# Which substitutions shape a minibinder for a RelE/ParE family toxin?

The target is a type II toxin-antitoxin system RelE/ParE family toxin from a Verrucomicrobiota bacterium.

Target sequence: MGLEIRLTKRAEEDLNEIFNYVAQDNPDAAERFAQRLLKRTEILRTFPNAGRTFRKRERIRRLVEGPILILYTVHLQARQVEIRRFWHGARGTPKGDDI

Starting binder: MSIEKLYEKGNELLENQQYGEYSDEIAALELAVKALSGKASVEEAEEAIDKVKNKADKEVFKEALKLAEKGDAETRADVAEMFAVLADVFKQ

Here is the predicted structure of the unmutated complex.
Amino acid sequence: MGLEIRLTKRAEEDLNEIFNYVAQDNPDAAERFAQRLLKRTEILRTFPNAGRTFRKRERIRRLVEGPILILYTVHLQARQVEIRRFWHGARGTPKGDDI
Amino acid sequence: MSIEKLYEKGNELLENQQYGEYSDEIAALELAVKALSGKASVEEAEEAIDKVKNKADKEVFKEALKLAEKGDAETRADVAEMFAVLADVFKQ
């Protein structure tokens, strides 16, 4: 049985920012990249632990897709995976306040 | 065993994973994917799984391969996807 994927408001904003940045030069590439990021999160419905532990105390896990870190938490009682950030690696390592 | 139970066991492996060398696990998983698509024999995949030293990993891979061998095409595809996901994770 699959878990529900839910994006936080901040993650939605991240995805929009990434899309808009790429779309300035190539709208088709922006669409493909956004779709690739969302498809990457779909594996978490079945394999919520596929991302490596990133911050153990906060239970934050990390998937990588190209230059983007997908930061998420798993809420098994709610049967939900919460996507918290789409973070570009060039910004450095995200800190607690960034997640 | 059901596919859902297998997925639970796979996620338990992933929950406890630490950084380390997983070359035997990766080789076994990749060969198992090939075997389920007919590009390698099941015997080759079984031999590769037997080389895996971690007992929990080995048992899950054996159970998954057995489920795929006895299952229909949809089950084989689901198990192959699981093997591919596990291989990807072990490579990280």

All structures and binding effects described here are computed predictions, and none has been measured in a laboratory.

## 1. What does L to Q at binder position 14 do?

Computed binding drops sharply, so the starting design remains the template, the best design so far. Binder L14, in helix 1, rests against target N49, whereas the glutamine candidate cannot be placed reliably on the target. A polar amide probably replaces leucine's nonpolar surface poorly.

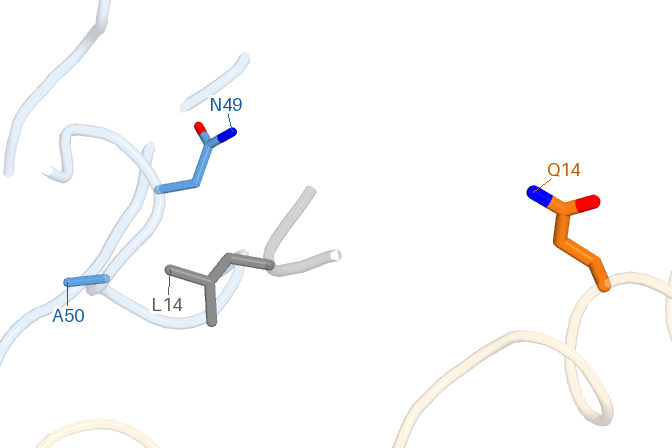
L to Q at position 14, overlaid on the template's pose, with the old side chain gray, the new one orange and target N49 and A50 blue. Each close-up shows one of several predicted models, with close polar atoms joined by dashes; the text goes by what most predictions agree on, which may be fewer bonds.

## 2. How does Y to K at position 19 fare?

The modelled interaction is essentially unchanged, and the template stays. Y19, in a binder loop, lies against target R52, while lysine finds no lasting partner. That contact appears to contribute little.

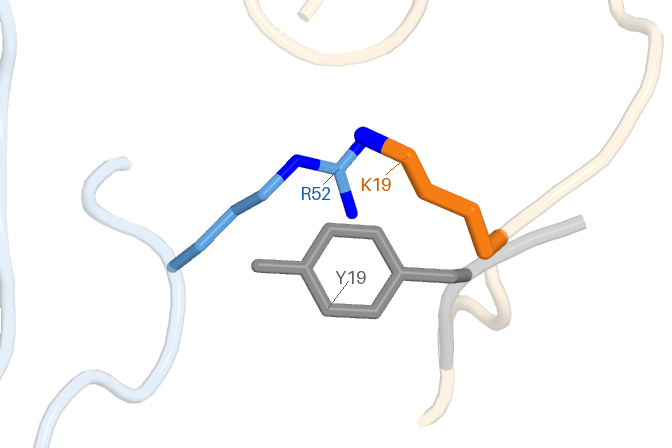
Y to K at position 19, beside target R52.

## 3. What about E to A at position 4 with L to V at position 14?

Computed binding goes down, and neither substitution is kept. In the template's helix 1, E4 grazes target M1 and L14 meets target N49; the candidate's placement is uncertain. Valine is shorter than leucine and less suited to helices, which could explain the loss, but the two effects cannot be separated.

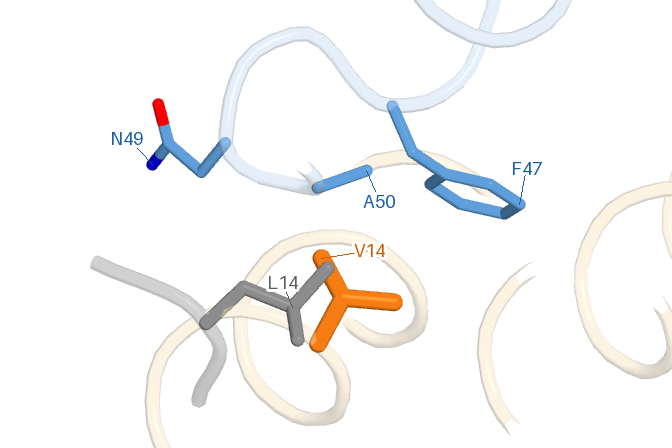
L to V at position 14, with target F47, N49 and A50.

## 4. Does E to Q at position 4 matter?

Computed binding holds level, so the template keeps E4. Both side chains only brush target M1, suggesting that the negative charge here matters little.

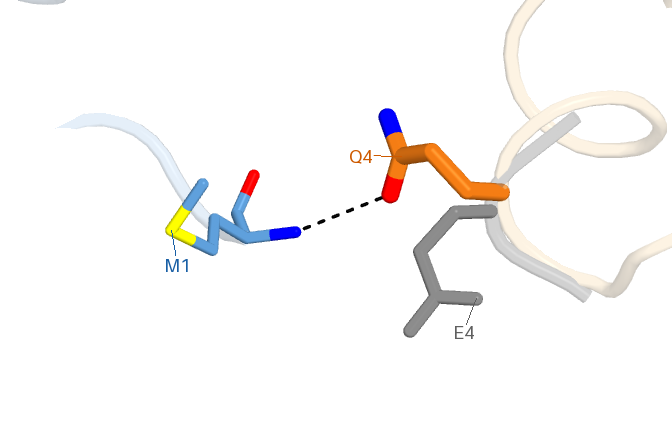
E to Q at position 4, near target M1.

## 5. What follows from N to D at position 11?

The modelled interaction gets stronger, and this candidate becomes the template. Binder N11, in helix 1, sits against target F47 and P48 and hydrogen-bonds to the backbone of T46 and N49. Aspartate gives up the T46 bond but keeps the rest and engages N49 more fully, adding a hydrogen bond. Elsewhere, binder E15, Q17 and Q92 gain contacts with target R61, R52 and A50, respectively.

Aspartate is about the size of asparagine, and its charged carboxylate is a strong hydrogen-bond acceptor, which plausibly suits the donors on this target loop.

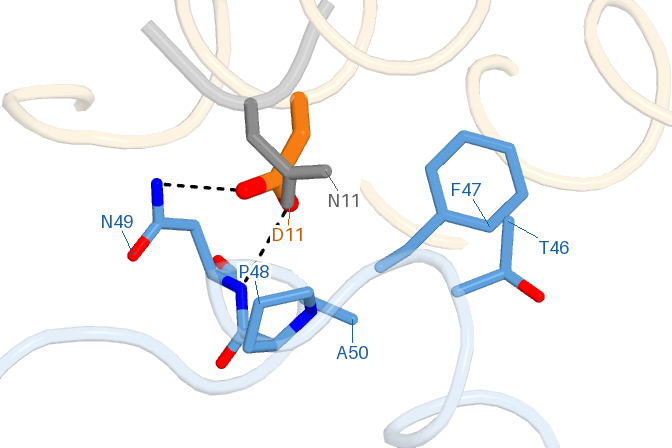
N to D at position 11, with target T46, F47, P48, N49 and A50.

## 6. What does Y to K at position 7 change?

Computed binding stays about the same, and Y7 is retained. This helix 1 tyrosine leans on target T46 and F47, while lysine touches only T46. Binder E15 gains contact with target N49, and binder Q92 loses its bond to target A50. The aromatic ring seems dispensable here.

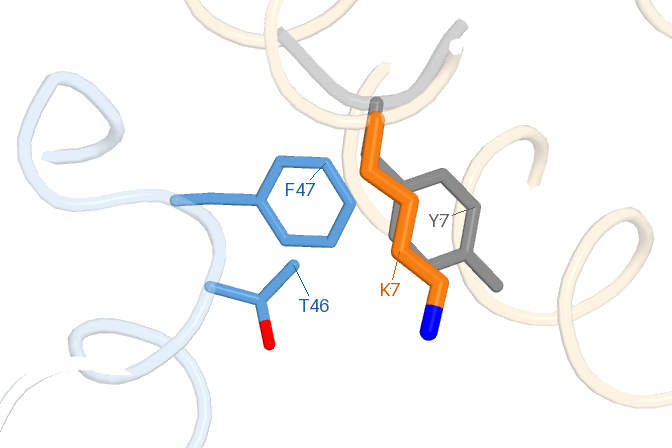
Y to K at position 7, beside target T46 and F47.

## 7. How do D to G at position 11 and Q to L at position 92 act together?

The modelled interaction gets much weaker, and both are discarded. In the template, D11 holds the target's F47 to N49 stretch, and the terminal Q92 hydrogen-bonds to the backbone of target A50 and V64. The candidate has no dependable bound arrangement. Neither new residue can form side-chain hydrogen bonds, and glycine may also loosen the helix, so either could be responsible.

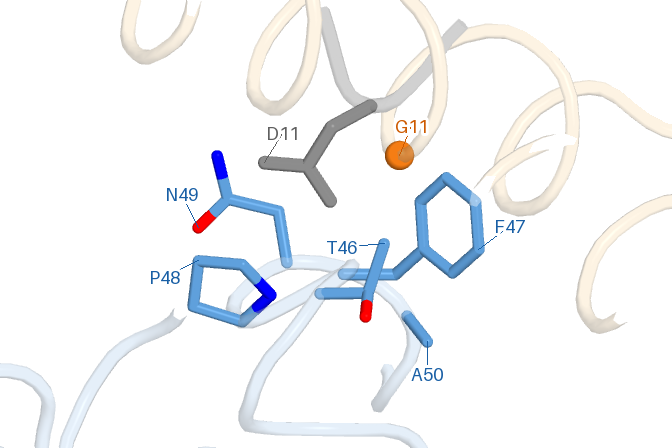
D to G at position 11, with target T46 through A50.

## 8. What happens with E to W at position 15?

Computed binding falls steeply, leaving the template as it is. Binder E15, in helix 1, bonds through its backbone to target R61; tryptophan instead lies against target N49. Binder E4 settles against target M1, but D11 loses its backbone bond to target N49, and binder Q17 and Q18 let go of target R52. The bulky ring may disturb the fit of its neighbours.

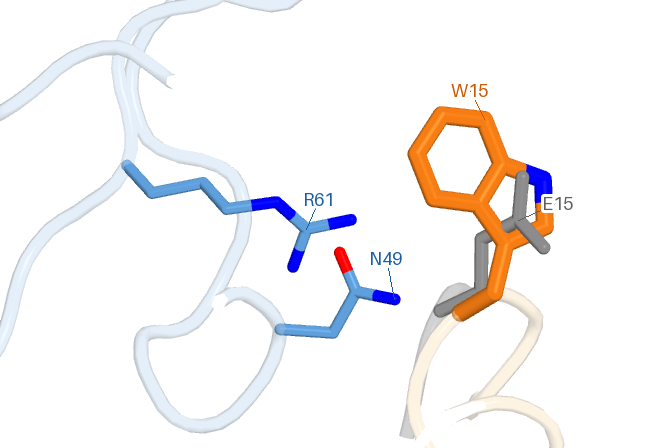
E to W at position 15, with target N49 and R61.

## 9. What comes of D to E at position 11 with Q to D at position 18?

The result is a far weaker modelled interaction, and neither is carried forward. The template's D11 bonds to target N49, and the backbone of its loop residue Q18 bonds to target R52. No trustworthy placement emerges for the candidate. Glutamate preserves the charge but may be too long for the site, although the change at position 18 could also contribute.

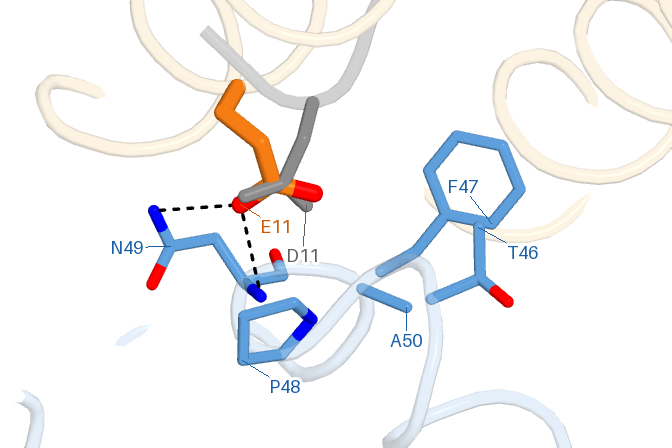
D to E at position 11, with target T46 through A50.

## 10. What does D to A at position 11 do?

Computed binding goes down heavily, so D11 stays. Alanine cannot reproduce aspartate's side-chain hydrogen bonds to target N49, and the prediction no longer settles on a clear complex. Since alanine favors helices and is the only change, the loss points to the missing carboxylate.

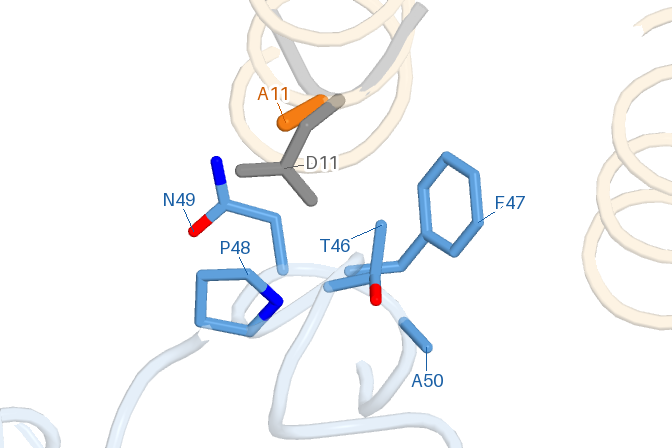
D to A at position 11, overlaid on the template's pose, with target T46 through A50.

## 11. How does Q to R at position 17 fare?

Computed binding goes up, and R17 joins D11 in the template. Glutamine in this binder loop rests against target R52. Arginine keeps that contact and adds hydrogen bonds to the backbone of target N49 and A50. Binder L14 now reaches target F47, and binder E15 trades its backbone bond to target R61 for a salt bridge, though binder Q18 and Q92 lose hydrogen bonds.

Arginine's long reach and hydrogen-bond donors suit exposed backbone carbonyls, apparently enough to offset the nearby positive charge of R52.

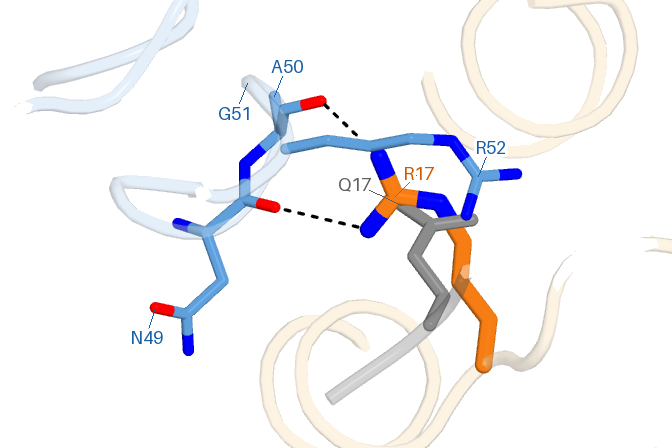
Q to R at position 17, with target N49, A50, G51 and R52.

## 12. What about R to K at position 17?

The modelled interaction weakens, and the template keeps arginine. Lysine loses the bonds to the target backbone and only skims R52. Binder L14 slips away from target F47 and A50, and the E15 salt bridge disappears, despite new hydrogen bonds from binder E15, Q18 and Y19. Positive charge alone seems insufficient, so arginine's flat, branched tip probably matters.

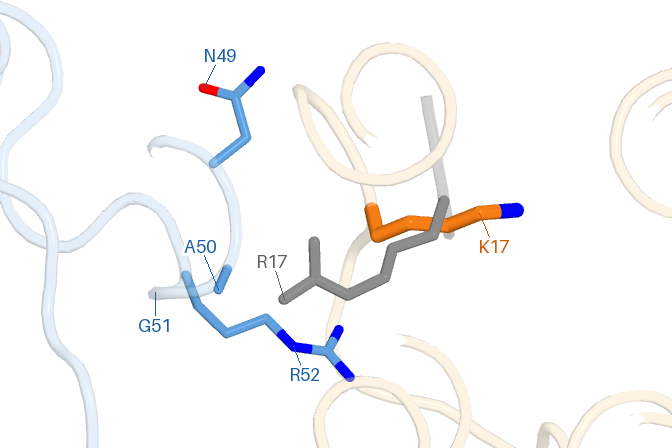
R to K at position 17, with target N49 through R52.

## 13. What do L to F at position 14 and V to A at position 33 do together?

They strengthen the modelled interaction, and both enter the template. Binder L14 touches target F47, N49 and A50, whereas phenylalanine touches only N49. Position 33, in helix 2, has no persistent target partner before or after. Binder L86 gains contact with target F47, and binder Q92 with target L63. Meanwhile, E15 returns from a salt bridge to a backbone bond with target R61, and R17 loses its bond to target N49.

These mixed changes do not clearly explain the gain. The binder may seat itself differently, but neither substitution can be credited alone.

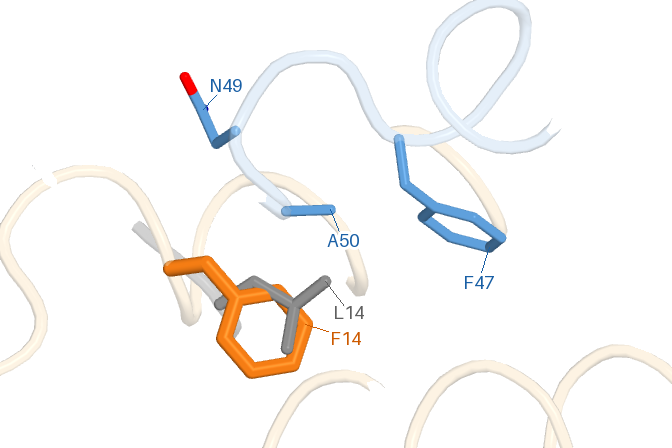
L to F at position 14, with target F47, N49 and A50.

## 14. Does S to N at position 2 matter?

Computed binding hardly moves, and S2 stays. Neither residue, in the binder's opening loop, keeps any contact with the target, which fits a neutral swap between small polar side chains.

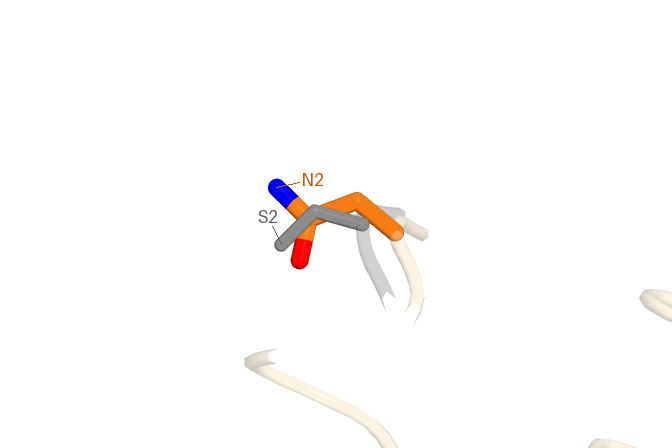
S to N at position 2, with no target residue close enough to draw.

## 15. What happens with R to Y at position 17?

The modelled interaction becomes much weaker, so R17 remains. In this template, arginine simply sits near the like-charged target R52. Tyrosine lies against R52 and hydrogen-bonds to it, while binder Q92 abandons target L63 and V64 for the backbone of A50. The local contacts look favorable and do not explain the loss, though the shift at Q92 may contribute.

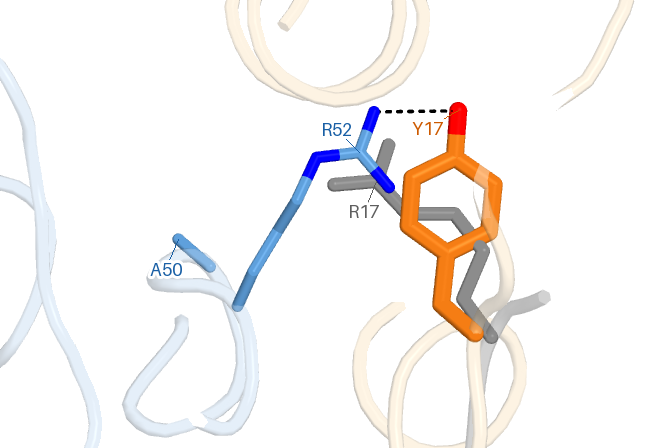
R to Y at position 17, with target A50 and R52.

## 16. What does D to N at position 57 change?

Computed binding is about level, and the template is unchanged. Neither side chain at this helix 4 position engages the target. Binder R17 picks up a bond to the backbone of target A50, without evident benefit.

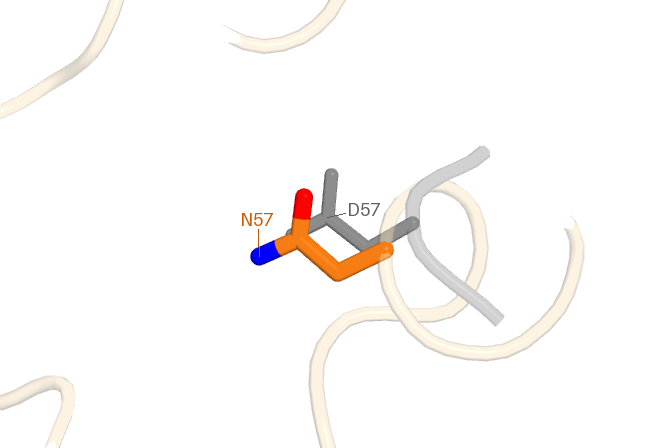
D to N at position 57, with no target residue near enough to show.

## 17. How does D to E at position 88 fare?

Computed binding goes down, and D88 is kept. This helix 5 aspartate only just reaches target R40, while the longer glutamate forms a salt bridge with it. The backbones of binder Q18 and Q92 also gain bonds to target R52. These added contacts leave the decline unexplained.

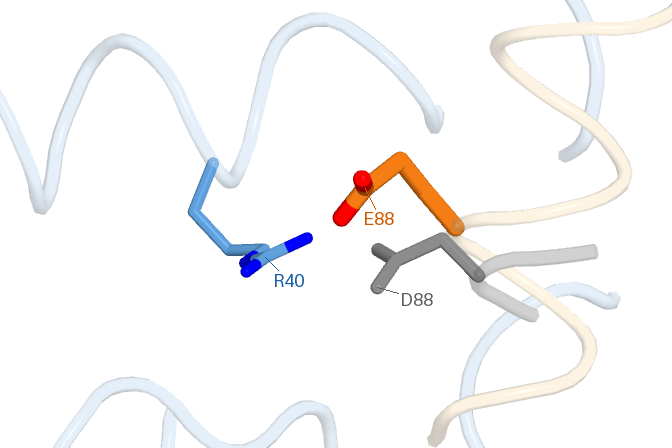
D to E at position 88, beside target R40.

## Which design comes out best?

Candidate 13 does, with a confidently predicted interface and computed binding far above the start. It carries N to D at position 11, L to F at position 14, Q to R at position 17 and V to A at position 33.

Final binder: MSIEKLYEKGDELFENRQYGEYSDEIAALELAAKALSGKASVEEAEEAIDKVKNKADKEVFKEALKLAEKGDAETRADVAEMFAVLADVFKQ

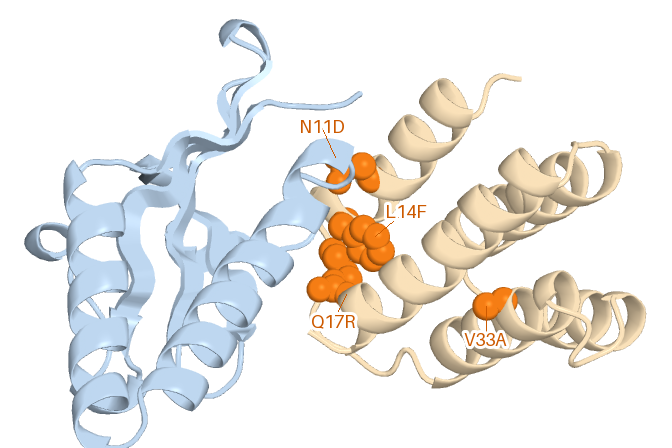
The final complex, with the target pale blue, the binder pale orange and side chains that differ from the start as orange spheres.

## What does this target want from a binder?

The predictions favor a close fit to the target's F47 to R52 stretch. They prefer aspartate at binder position 11, hydrogen-bonding to target N49, and arginine at position 17, over glutamine, lysine or tyrosine. Position 14 appears to need a large nonpolar side chain, either leucine or phenylalanine, the latter tested only alongside A33. Binder M82, V85, L86 and V89 supply a nonpolar face against target I43, F47 and A50, and Q92 meets target L63 and V64, though none of these is varied alone.

The single substitutions tried at positions 2, 4, 7, 19 and 57 make little predicted difference. The predictions disfavor removing D11's carboxylate, as well as glutamine at 14, tryptophan at 15 and glutamate at 88. An added hydrogen bond or salt bridge does not by itself ensure a stronger modelled interaction.